Client: What is the target, and where does the binder sit?

Consultant: It is YbeY, a bacterial endoribonuclease. The site spans several helices and neighbouring loops, mixing aromatic and charged side chains. All structures and binding outcomes here are computed predictions, with nothing measured in an assay.

Client: The target sequence is: MSDNTFSLSSTIAHYPTFPYREMKDAILGKKYELSVAFVGTARAQKLNVAYRQKTYVPNVLSFPLDDAHGEIYLCPEIAYPEAKDFNLTKDGYIAFLFIHGLLHLKGHDHGATMEALEQRYMKRFNIA

The starting nanobody is: EVQLVESGGGLVQAGGSLRLSCVASGIISDLDRMAWYRQPPGNERDWVATIHGSLTGYADSVKGRFTVSRDNAKNTLYLQMNSLEPEDTATYYCWDRSNSIWGQGTLVTVSS

How do they meet?

Consultant: Numbering runs sequentially along each chain, without an antibody scheme. The binder's CDR1 lies against target His100 and His110. CDR2 meets the target's Phe86, Tyr93 and Phe96, along with Glu115, Glu118 and Gln119, while CDR3 reaches its Lys54 and Glu82. Each round alters the binder and is compared with the working design, the best so far.

Client: What does Gly57→Trp/Ser98→Val do?

Consultant: It is predicted to weaken binding greatly. Gly57 in CDR2 originally grazes target Asp85 and Phe86, and Ser98 in CDR3 grazes target Tyr56. Tryptophan may be too bulky, but the variant has no reliable pose to confirm that.

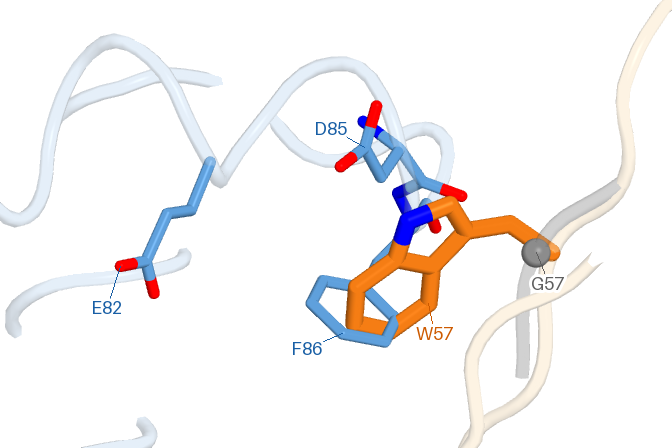
Gly57→Trp beside target Glu82, Asp85 and Phe86, with old side chains gray, new ones orange and target residues blue. Only one of the repeated predictions is pictured each time, with dashes for its possible hydrogen bonds; a bond that most other predictions lack is treated as absent in the text.

Client: And Asp30→Ala/Arg33→Ser, in CDR1?

Consultant: That pair scores far above the start and becomes the working design. Asp30 hydrogen-bonds to target His110; Ala30 still rests there, with its backbone bonding to target His100 and His110. Binder Leu31 gains contacts with target Ser62, His100 and His104, while binder Asp32 leaves His100 and His110. Ser33 gives up the salt bridge to target Glu82. The loop may simply sit better, though neither substitution can be credited alone.

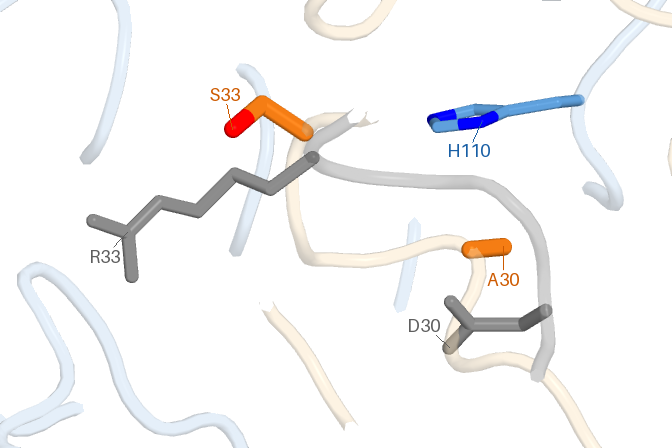
Asp30→Ala/Arg33→Ser with target His110.

Client: How about Thr56→Trp/Ser98→Ile?

Consultant: Expect a much weaker binder. Thr56 only brushes target Asp85 and Phe86, and Ser98 target Lys54 and Tyr56. Both become larger and more hydrophobic, but without a dependable pose the cause stays open.

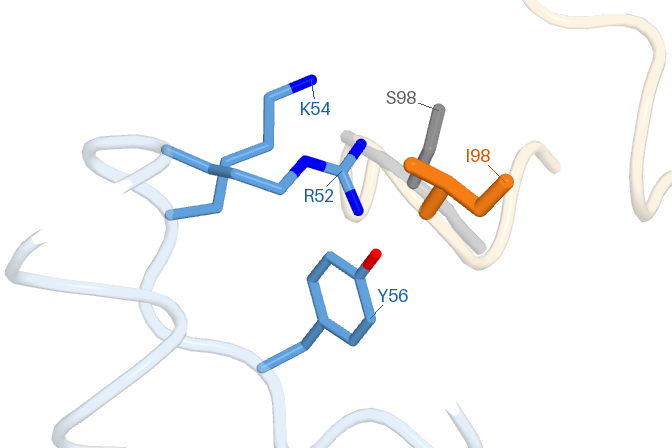
Ser98→Ile near target Arg52, Lys54 and Tyr56.

Client: What of the conservative set Ser54→Thr/Leu55→Ile/Tyr58→Phe/Arg97→Lys?

Consultant: It is predicted to be very damaging. Ser54 hydrogen-bonds to target Glu118 and Gln119, Leu55 nestles among target Phe86, Leu88, Tyr93 and Phe96, and Arg97 pairs with target Glu82; Tyr58 is peripheral. No convincing pose emerges. Branching close to the backbone at 54 and 55 may spoil a close fit.

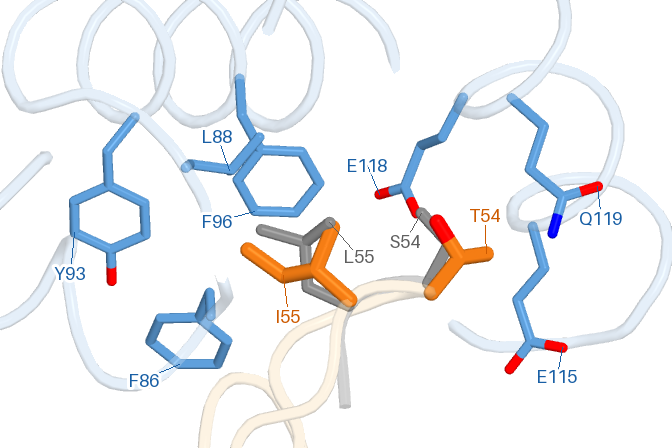
Ser54→Thr/Leu55→Ile among target Phe86, Leu88, Tyr93, Phe96, Glu118 and Gln119.

Client: Next is Ser29→Asn/Ala30→Arg/Gly53→Arg/Ser54→Leu.

Consultant: This scores far below the working design, and its placement is uncertain. Ser29 hardly reaches the target, but Ala30 lies against target His110 and Gly53 near target Phe96 and His100, where arginines might not fit. Leucine also lacks Ser54's hydrogen-bonding hydroxyl.

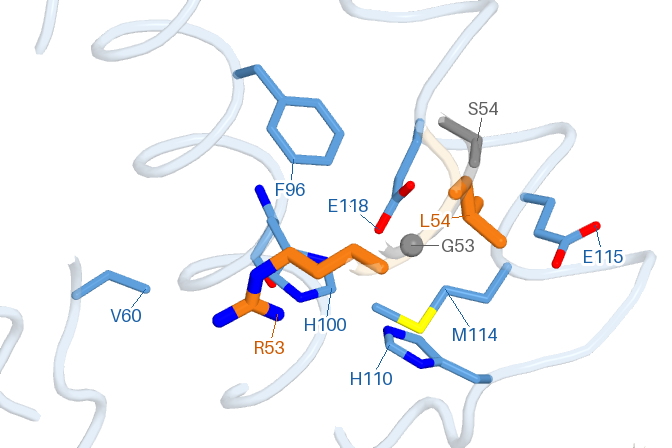
Gly53→Arg/Ser54→Leu near target Phe96, His100, His110, Glu115 and Glu118.

Client: What happens with Ser29→Thr/Ala30→Gly/His52→Tyr/Leu55→Phe?

Consultant: Predicted binding diminishes sharply, leaving no trustworthy pose. His52 in CDR2 hydrogen-bonds to target Tyr93 and, like Leu55, touches target Phe86 and Phe96. Enlarging both could crowd that patch, while glycine could loosen CDR1 beside target His110.

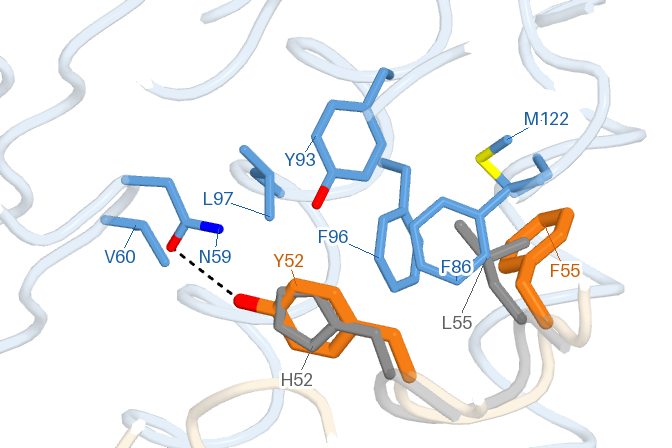
His52→Tyr/Leu55→Phe near target Phe86, Tyr93, Phe96 and Leu97.

Client: And Ser29→Tyr/Leu55→Ser?

Consultant: The result is expected to be a far weaker binder. Ser29 only skims target Arg52, whereas Leu55 sits in the hydrophobic patch. A small polar serine would probably leave that underfilled, although no firm pose shows it.

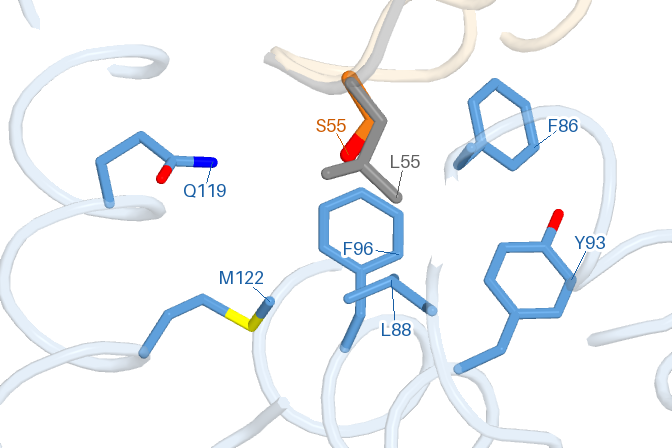
Leu55→Ser facing target Phe86, Leu88, Tyr93 and Phe96.

Client: How does Thr50→Leu/Thr56→Tyr fare in CDR2?

Consultant: It scores far below the working design. Leu50 adds target Asp85 to threonine's contact with target Phe86, and Tyr56 stays marginal. Meanwhile binder Ala30 and Leu31 lose their backbone bonds to target His100, and binder Asp32 returns there. That reversal in CDR1 may account for the drop.

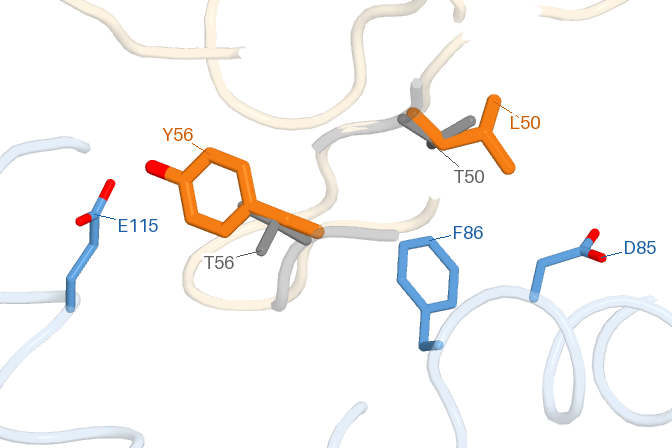
Thr50→Leu/Thr56→Tyr beside target Asp85, Phe86 and Glu115.

Client: What about Thr50→Phe/Ser54→Thr?

Consultant: It is predicted to weaken binding severely, and no pose is convincing. Thr50 already touches target Phe86, so a ring may lack room. Threonine keeps Ser54's hydroxyl, but its extra methyl could disturb the bonds to target Glu118 and Gln119.

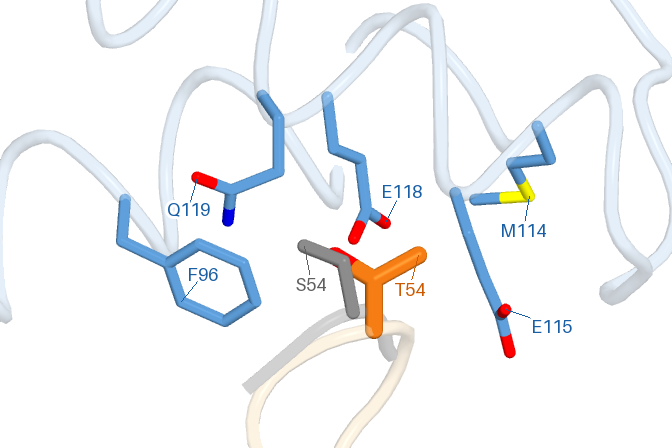
Ser54→Thr near target Phe96, Glu115, Glu118 and Gln119.

Client: Then Ser29→Ile/Asp32→Gly/Leu55→Phe/Arg97→Tyr?

Consultant: That is predicted to be highly damaging. It removes the Asp32 side chain that bonds to target Tyr56 and the Arg97 charge that pairs with target Glu82, while enlarging Leu55. With no reliable pose, these costs cannot be separated from each other or from the change at 29.

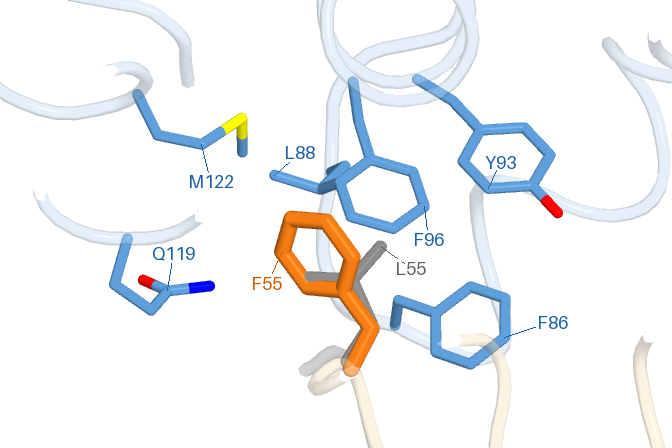
Leu55→Phe among target Phe86, Leu88, Tyr93 and Phe96.

Client: And Ser29→Ile/Leu31→Glu/His52→Phe/Ser98→Asn?

Consultant: This is predicted to strengthen binding, and it becomes the working design. Phe52 trades histidine's hydrogen bond to target Tyr93 for packing against it, and adds target Leu97 to Phe86, Phe96 and His100. A nonpolar ring plausibly suits those surroundings. Glu31 abandons leucine's contacts around target His100 and His104 for a salt bridge with target Lys54. Asn98 settles against target Tyr56 as binder Asp32 leaves it, and Ile29 makes no lasting contact. Binder Thr50 also gains a hydrogen bond to target Asp85, and framework Arg70 a salt bridge to target Glu115. Credit belongs to the set.

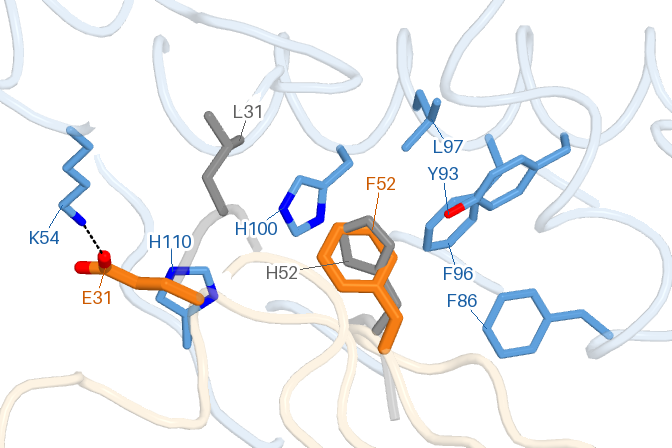
His52→Phe/Leu31→Glu with target Lys54, Phe86, Tyr93, Phe96, Leu97, His100 and His110.

Client: What does Thr50→Phe/Leu55→Tyr do?

Consultant: It is predicted to diminish binding greatly. Phenylalanine cannot supply Thr50's hydrogen bond to target Asp85, and both new rings would compete for space around target Phe86. Crowding is only an inference, as the pose is unresolved.

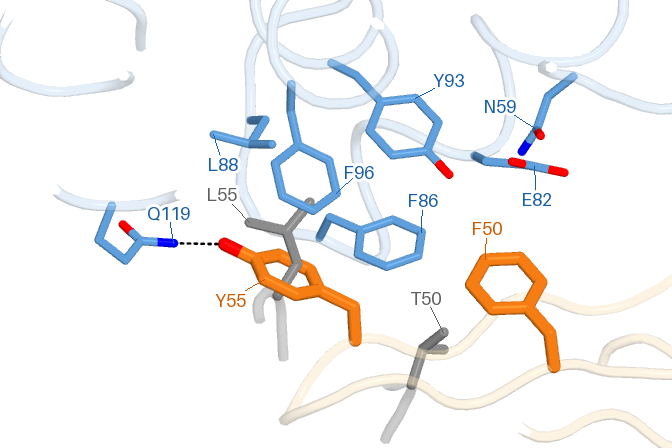
Leu55→Tyr/Thr50→Phe near target Glu82, Phe86, Leu88, Tyr93 and Phe96.

Client: How about Ala30→Thr/Thr50→Ser/Ile51→Thr/Leu55→Ser?

Consultant: It scores far below the working design. Ser55 still touches target Phe86 and Phe96 but misses Leu88 and Tyr93, and binder Phe52 loses Tyr93 too. Thr30 and Ser50 lose hydrogen bonds to target His110 and Asp85 respectively, while position 51 remains marginal. A new backbone bond from binder Tyr58 to target Asn87 apparently cannot compensate.

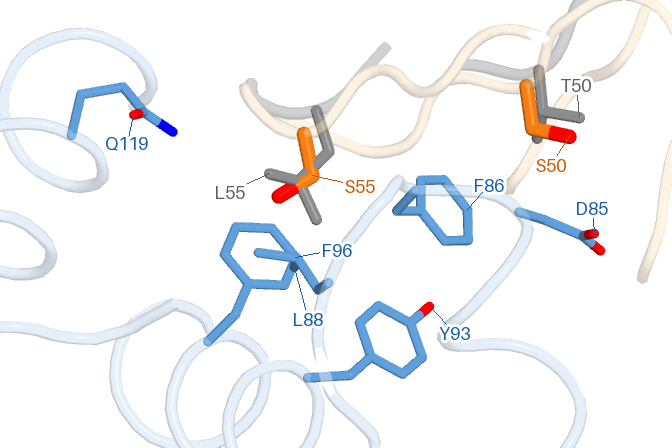
Leu55→Ser/Thr50→Ser beside target Asp85, Phe86, Leu88, Tyr93 and Phe96.

Client: And Gly57→Lys/Asn98→Tyr?

Consultant: Expect a much weaker binder, despite new contacts. Lys57 reaches beyond glycine to the backbone of target Lys84 and lies along target Asp85, Phe86 and Asn87. Tyr98 keeps target Tyr56 and adds a hydrogen bond to target Asn59. However, binder Trp47 and Thr50 both lose target Asp85, suggesting that lysine displaces more useful interactions.

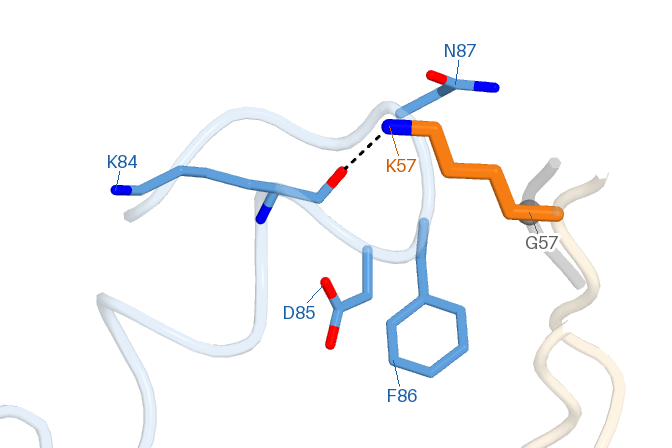
Gly57→Lys along target Lys84, Asp85, Phe86 and Asn87.

Client: What about Ser33→Val/Gly53→Ala?

Consultant: The pair is predicted to boost binding and is carried forward. Gly53 only skirts target Glu115 and Glu118, whereas alanine's methyl rests on target Phe96. Val33 lightly touches target Asn59, Glu82 and Tyr93, where serine has no steady partner. These modest additions may fill small gaps, though neither is tested alone.

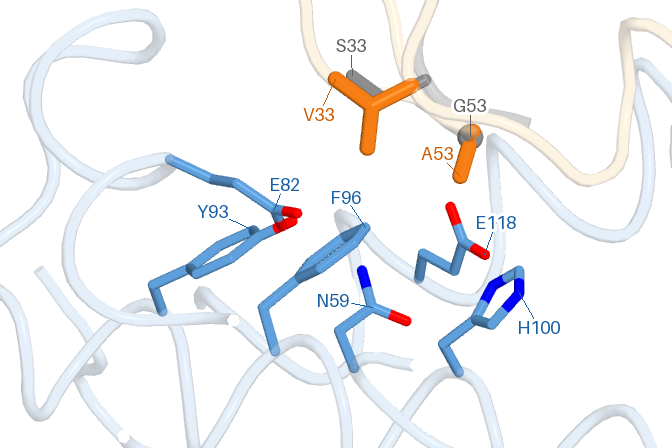
Gly53→Ala/Ser33→Val near target Asn59, Glu82, Tyr93, Phe96 and Glu118.

Client: And Ser54→Tyr/Asn98→Tyr?

Consultant: It is predicted to weaken binding substantially. Tyr54 adds packing against target Phe96 but loses all of serine's hydrogen bonds to target Glu118 and Gln119, a plausible cost. Tyr98 again gains a bond to target Asn59, yet it appears in both of these lower-scoring pairs and may share the blame.

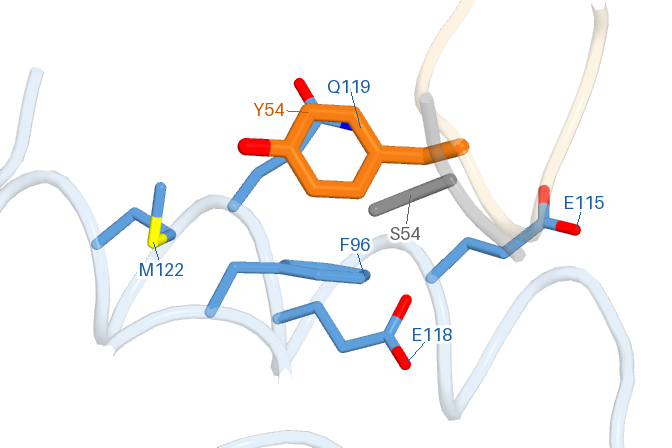
Ser54→Tyr near target Phe96, Glu115, Glu118 and Gln119.

Client: Which design is best overall?

Consultant: The working design after Ser33→Val/Gly53→Ala. It scores far above the start and has a confidently predicted interface. Relative to the start, it carries Ser29→Ile/Asp30→Ala/Leu31→Glu/Arg33→Val/His52→Phe/Gly53→Ala/Ser98→Asn.

Its sequence is: EVQLVESGGGLVQAGGSLRLSCVASGIIIAEDVMAWYRQPPGNERDWVATIFASLTGYADSVKGRFTVSRDNAKNTLYLQMNSLEPEDTATYYCWDRNNSIWGQGTLVTVSS

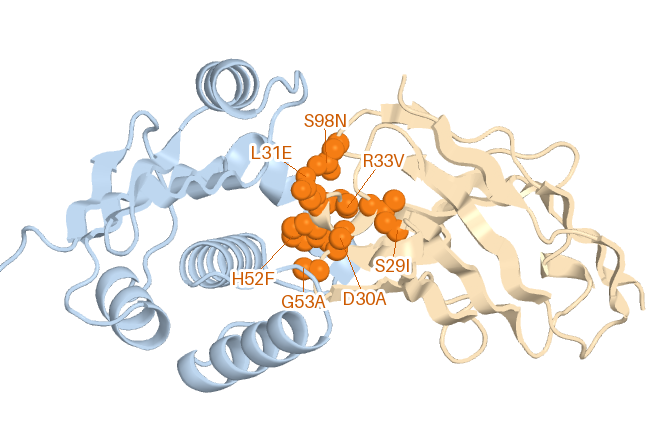
The whole final complex, with the target pale blue, the binder pale orange and side chains that differ from the start as orange spheres.

Client: So what does this target want from a binder?

Consultant: The predictions favor a closely fitted CDR2. Binder Phe52, Ala53 and Leu55 cover the hydrophobic patch around target Phe86 and Phe96 with a ring, a methyl and a medium aliphatic chain. Small hydroxyl side chains flank them: Ser54 for target Glu118 and Gln119, and Thr50 for target Asp85.

Around that core, they favor a small binder Ala30 against target His110, Asn98 against target Tyr56, and complementary charges: binder Glu31 with target Arg52 and Lys54, binder Arg70 with target Glu115, and binder Arg97 with target Glu82.

They disfavor replacing binder Thr50, Ser54 or Leu55, even conservatively, and adding large side chains at 53, 56 or 57. Every round changes several residues together, so these preferences are inferred from combinations.